# Fitting a nanobody to ribosomal protein bS16

The target is bS16, a protein of the small ribosomal subunit, here from the Terrabacteria group. The site spans several strands, their adjoining loops and a helix.

Target sequence: MTVRIRLKRRGRKKTPYYDLVVADQRCARDGATISILGTYNPLTSPSEFNFDEEEVKAWLEKGAQPSDPVQRLLADRGMVPKQNKVPRQPGVTKKQKKEQENKD

Starting nanobody (VHH): EVQLVESGGGLVQPGGSLRLSCAASGFEFYFFKMSWVRQAPGKGLEWVAVIGSVGSRTDYVDSVKGRFTISRDNAKKSLYLQMNSLRAEDTAVYYCARIAGYEYRGDLDDDVRGQGTLVTVSS

The two are predicted to dock like this:
Amino acid sequence: MTVRIRLKRRGRKKTPYYDLVVADQRCARDGATISILGTYNPLTSPSEFNFDEEEVKAWLEKGAQPSDPVQRLLADRGMVPKQNKVPRQPGVTKKQKKEQENKD
Amino acid sequence: EVQLVESGGGLVQPGGSLRLSCAASGFEFYFFKMSWVRQAPGKGLEWVAVIGSVGSRTDYVDSVKGRFTISRDNAKKSLYLQMNSLRAEDTAVYYCARIAGYEYRGDLDDDVRGQGTLVTVSS
Repeated sequence: MTVRIRLKRRGRKKTPYYDLVVADQRCARDGATISILGTYNPLTSPSEFNFDEEEVKAWLEKGAQPSDPVQRLLADRGMVPKQNKVPRQPGVTKKQKKEQENKD
Repeated sequence: EVQLVESGGGLVQPGGSLRLSCAASGFEFYFFKMSWVRQAPGKGLEWVAVIGSVGSRTDYVDSVKGRFTISRDNAKKSLYLQMNSLRAEDTAVYYCARIAGYEYRGDLDDDVRGQGTLVTVSS
């Protein structure tokens, strides 16, 4: 069983609010079994990212895989390592933000 | 179909103990925080205890701390409430509940609740 932590859209078109959710990857659609771990509102200044840290830590320890956006948000909170999105050796890509720039 | 079925209620004397059970079906039990809520005669619903999805975090209403213990067995899809040192004011219908939200907010966060099991504490 592959467990994912991802954002699920809740807001209106063009004004998105998100739930942070955990679900089995084999639940192909917006499957019946989705547990909410928190919320993400990118529209506020600063953006709001609120979640149950103990539950998220527990899921990460059990091998749950954050989506790319969730990985970034959690890394900004120091909960997971910053990710290099390039499957390549460091020298071939410029897309990777330096550690300092990941604070943007 | 999502179902929560409580059992283990009954009549007990003050100072006694009961263990409530809740059997869950129809959903991925281990993804959800679970709680017990109760409704005493003449009162509204009161949150009693909550347990995290992996069982590592628990919390209780102050009036039951030290007397009640919430636990879960994810392999058996079961939730439990061990109630010790029972008092007359613990008399209520006890409901197993699935938590919909992520913040601790008491009984307002549940989206599924069973039919309940009656606990009567009477001298």

Numbering is sequential along each chain, and all mutations lie in the nanobody's binding loops, CDR1 to CDR3. The structures and binding effects are computed estimates that only experiments could confirm. Each step starts from the running best, and its mutations carry forward only where stated.

## Around the target's Thr33–Ile36 loop

Problem 1. What does changing alanine 100 to glutamate in CDR3 do?

Solution. It is expected to help greatly and gives the new running best. The starting design has no reliable pose, and Glu100 only grazes target Ile36, so contacts do not explain the gain.

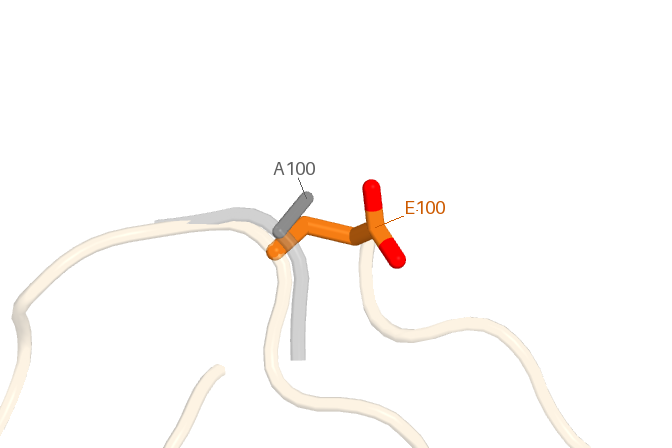
Alanine 100 to glutamate, with the old side chain gray and the new orange; target residues, blue in close-ups, are too distant to appear. In every panel, a dashed line is a polar contact in that particular model; the text counts only contacts that most of the models share.

Problem 2. How does phenylalanine 32 to valine (CDR1) fare alongside glycine 52 to alanine (CDR2)?

Solution. The pair is predicted to be very damaging. Phe32 lies against target Thr33, Ile34 and Ser35, and Gly52 brushes target Glu55, but the variant cannot be placed reliably. Valine may cover the loop poorly, though neither mutation is isolated.

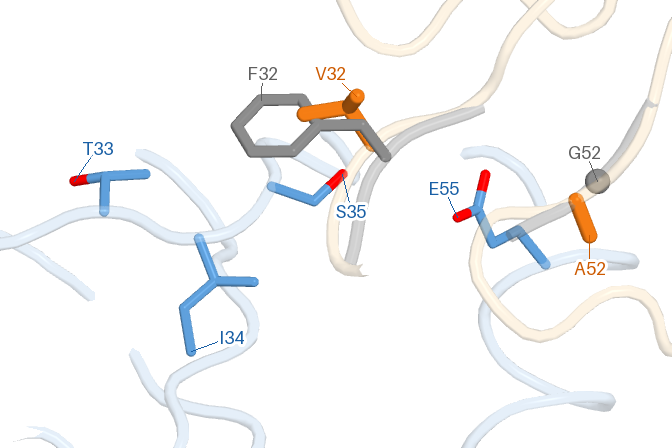
Phenylalanine 32 to valine and glycine 52 to alanine, with target Thr33, Ile34, Ser35 and Glu55.

Problem 3. What about lysine 33 to arginine (CDR1) with tyrosine 102 to phenylalanine (CDR3)?

Solution. This is computed to be strongly unfavorable. Arg33 keeps the salt bridge to target Asp52. Without its hydroxyl, ring 102 trades target Asn50 for Thr39, while binder Phe32 loses target Ile34. Either mutation could be responsible.

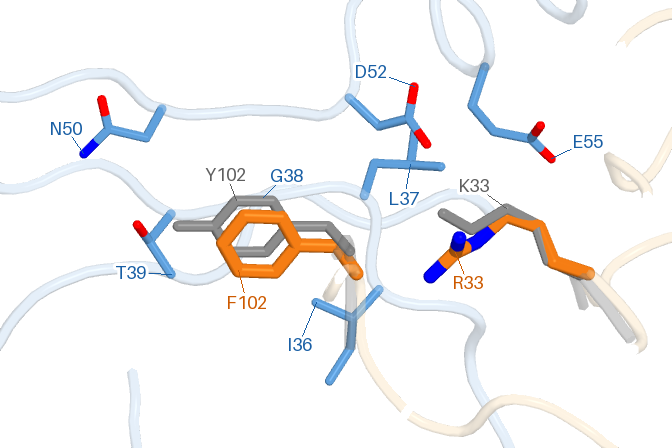
Lysine 33 to arginine and tyrosine 102 to phenylalanine, with target Thr39, Asn50 and Asp52.

Problem 4. What follows from arginine 98 to glutamine in CDR3?

Solution. A much weaker binder is expected. Arg98 only skims target Thr33, but Gln98 has no lasting contact, and binder Phe32 loses target Thr33 and Ile34. Binder Glu28 reaches Thr33 instead. Arginine may help position CDR1.

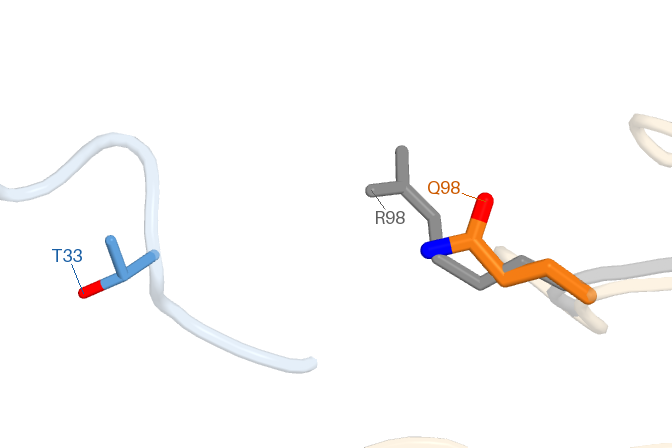
Arginine 98 to glutamine, beside target Thr33.

## The helix and its surroundings

Problem 5. What happens with phenylalanine 31 to tyrosine (CDR1) plus serine 53 to asparagine (CDR2)?

Solution. Together they are expected to hurt badly. Phe31 nestles among target Val3, Val22, Ala23, Asp24 and Trp59, while Ser53 hydrogen-bonds to target Glu55 and Trp59. The variant has no dependable pose, perhaps because one or both larger side chains crowd these contacts.

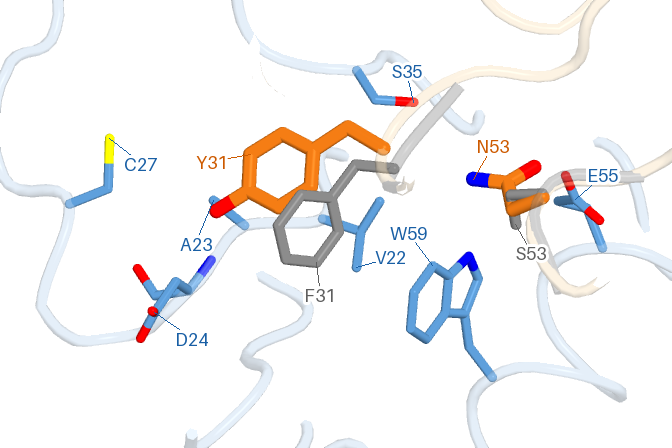
Phenylalanine 31 to tyrosine and serine 53 to asparagine, overlaid on the earlier pose near target Val22, Glu55 and Trp59.

Problem 6. How does valine 54 to tyrosine in CDR2 compare?

Solution. It is predicted to be highly damaging. Val54 rests on target Trp59 and Lys62, whereas the variant finds no convincing placement. The ring is plausibly too bulky.

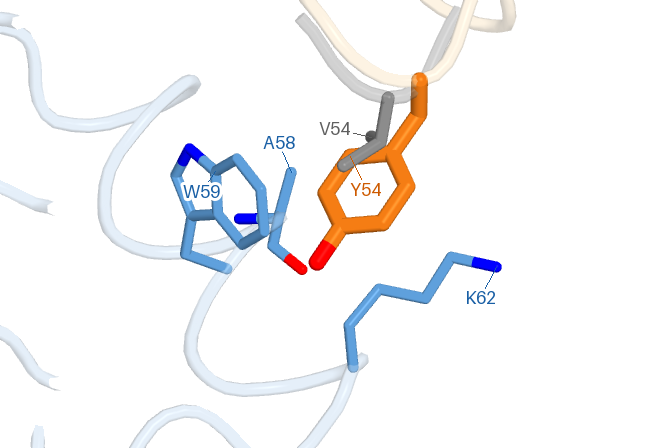
Valine 54 to tyrosine, overlaid on the earlier pose near target Ala58, Trp59 and Lys62.

Problem 7. And valine 54 to leucine, with tyrosine 104 to phenylalanine in CDR3?

Solution. The pair is predicted to be advantageous, and both join the running best. Leu54 keeps valine's contacts and adds target Ala58. Phe104 brushes target Asp52, where Tyr104 has no stable contact, and binder Tyr102 gains target Thr39. Fuller hydrophobic packing may contribute, but the credit cannot be divided.

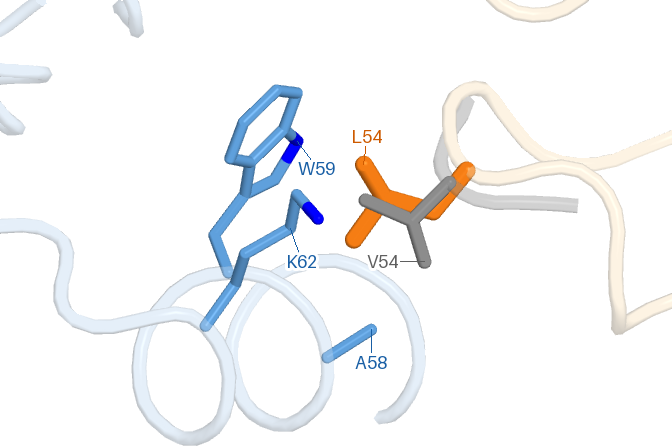
Valine 54 to leucine, with target Ala58, Trp59 and Lys62.

Problem 8. What does lysine 33 to arginine do alone?

Solution. It is expected to hurt considerably. Arg33 retains lysine's contacts with target Asp52 and Glu55 and adds a hydrogen bond to the backbone of target Ile36. The contacts leave this loss unexplained.

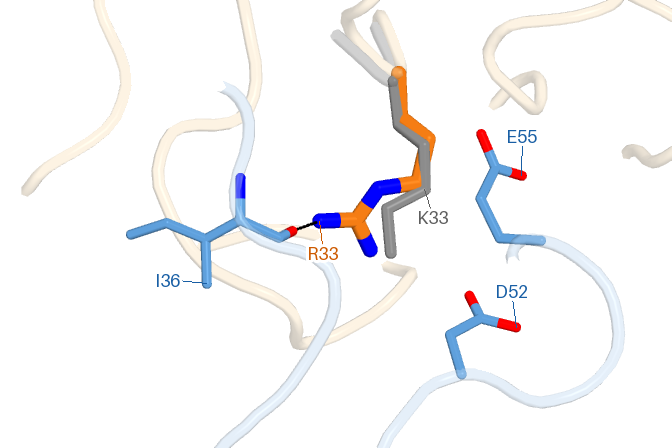
Lysine 33 to arginine, with target Ile36, Asp52 and Glu55.

Problem 9. What comes of leucine 54 to aspartate?

Solution. The mutation is computed to be unfavorable. Asp54 forms a salt bridge with target Lys62 but gives up Ala58 and Trp59, and binder Ser53 also loses Trp59. The charge pair apparently cannot repay the lost packing and hydrogen bond.

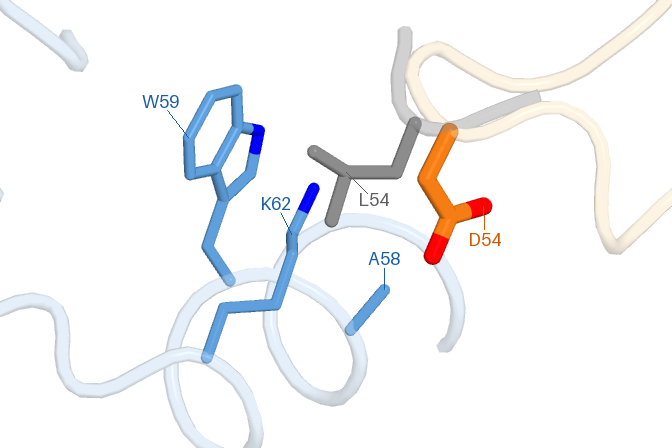
Leucine 54 to aspartate, with target Ala58, Trp59 and Lys62.

Problem 10. How does arginine 57 to tyrosine in CDR2 fare?

Solution. The variant is expected to be a far weaker binder. Arg57 forms salt bridges with target Asp52 and Glu54; with tyrosine, no reliable pose emerges. This acidic patch probably needs the positive charge.

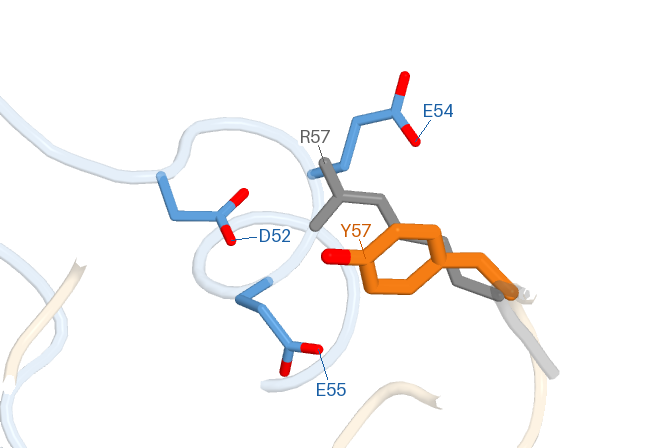
Arginine 57 to tyrosine, overlaid on the earlier pose near target Asp52, Glu54 and Glu55.

## Across the strands, loop and helix

Problem 11. What is the effect of glycine 101 to tryptophan in CDR3?

Solution. It is predicted to be severely damaging. Gly101 lightly touches target Ile36, and the variant's placement is uncertain. Tryptophan may not fit, or CDR3 may need glycine's backbone freedom.

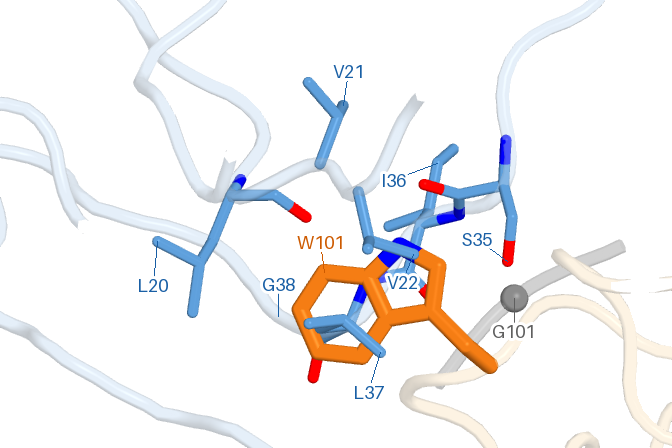
Glycine 101 to tryptophan, overlaid on the earlier pose near target Val22, Ile36 and Leu37.

Problem 12. What about phenylalanine 31 to leucine?

Solution. It is predicted to be tolerated, leaving the running best unchanged. Leu31 keeps target Val22, Trp59 and the backbone hydrogen bond to Ser35, but loses Val3, Ala23 and Asp24. New hydrogen bonds, from binder Glu28 to target Thr33 and binder Tyr30 to target Asp24, may compensate.

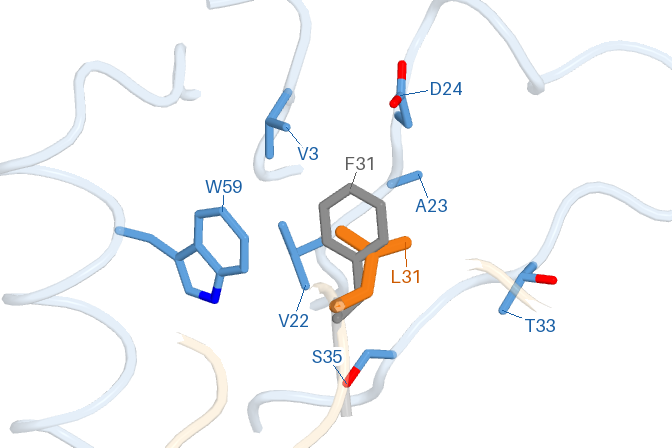
Phenylalanine 31 to leucine, with target Val3, Val22, Ala23, Asp24 and Trp59.

Problem 13. How does phenylalanine 32 to tyrosine combine with arginine 98 to glutamine?

Solution. The combination is computed to be very unfavorable. Position 32 loses target Ile34, position 98 loses target Thr33, and binder Tyr102 loses target Asn50. Gln98 alone is expected to hurt greatly in step 4, so tyrosine's share is unknown.

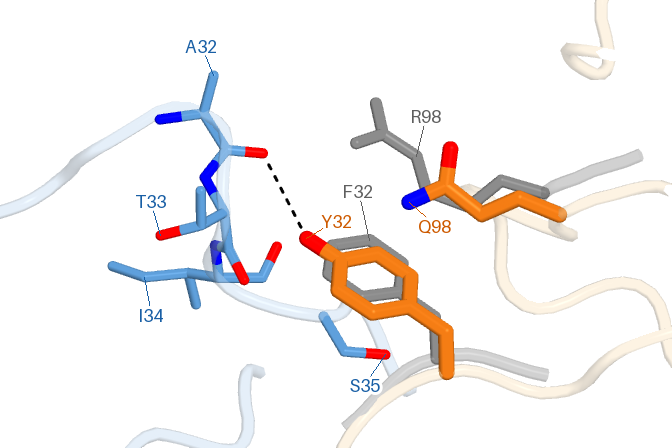
Phenylalanine 32 to tyrosine and arginine 98 to glutamine, with target Thr33, Ile34 and Ser35.

Problem 14. What results from tyrosine 30 to arginine (CDR1) with leucine 54 to tryptophan?

Solution. A much weaker binder is expected. Tyr30 and Leu54 both lean on target Trp59, and the variant lacks a trustworthy pose. Excess bulk at 54 would agree with step 6, though Arg30 may contribute.

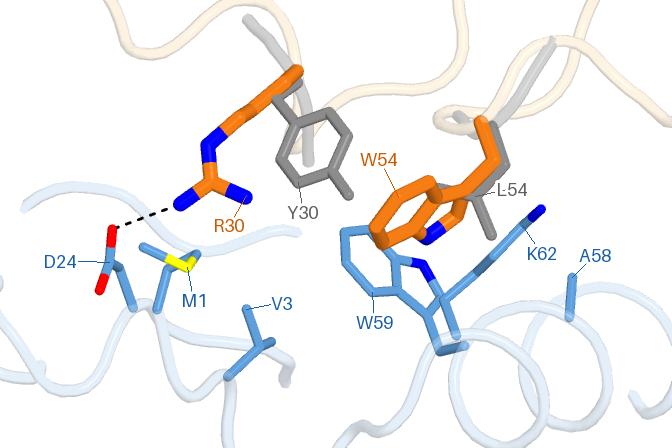
Tyrosine 30 to arginine and leucine 54 to tryptophan, with target Asp24, Ala58, Trp59 and Lys62.

Problem 15. What does glycine 52 to leucine do?

Solution. It is expected to hurt substantially. Leu52 presses against target Glu54 and Glu55, where glycine only grazes Glu55, but binder Phe32 and Ser53 lose packing on target Ile34 and Trp59, respectively. The added bulk may shift the nanobody.

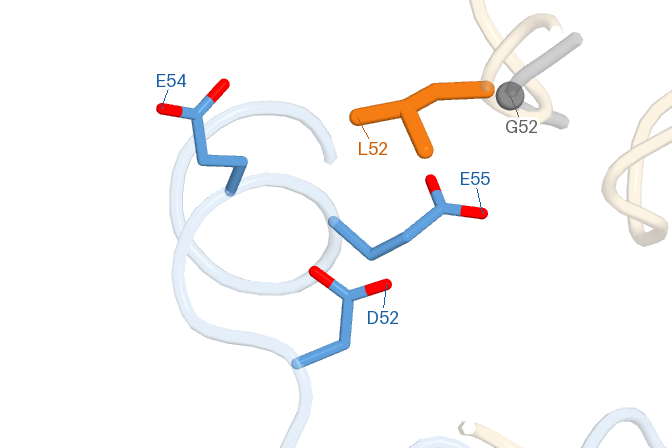
Glycine 52 to leucine, with target Asp52, Glu54 and Glu55.

Problem 16. And glycine 52 to serine, together with phenylalanine 31 to leucine?

Solution. The pair is computed to be roughly neutral, and the running best stands. Ser52, like glycine, just brushes target Glu55, suggesting that a small residue fits. Leu31 loses target Val3 and Asp24, which binder Tyr30 picks up.

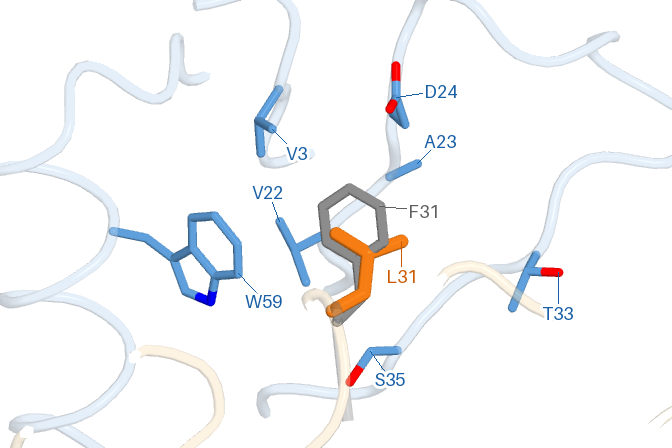
Phenylalanine 31 to leucine, with target Val3, Val22, Asp24 and Trp59.

## The whole interface

The best design carries Glu100, Leu54 and Phe104. It is expected to be a far stronger binder than the start, with moderate confidence in its predicted interface.

Final sequence: EVQLVESGGGLVQPGGSLRLSCAASGFEFYFFKMSWVRQAPGKGLEWVAVIGSLGSRTDYVDSVKGRFTISRDNAKKSLYLQMNSLRAEDTAVYYCARIEGYEFRGDLDDDVRGQGTLVTVSS

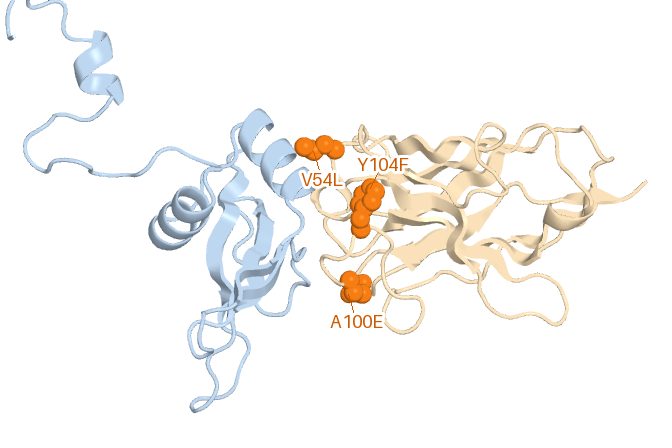
The final complex, with the target pale blue, the binder pale orange and side chains that differ from the start as orange spheres.

The predictions favor hydrophobic packing flanked by positive charge. On the binder, that means phenylalanine or leucine at 31, with Tyr30, Leu54 and hydrogen-bonding Ser53, around target Trp59. Binder Phe32 and Arg98 cover the target's loop, and Tyr102 lies on its strands. Binder Lys33 and Arg57 meet the acidic patch. Glu100 is strongly favored despite little direct contact.

The predictions disfavor bulky residues at binder positions 52 and 101, aromatic or acidic residues at 54, arginine at 33, and the loss of arginine at 57 or 98.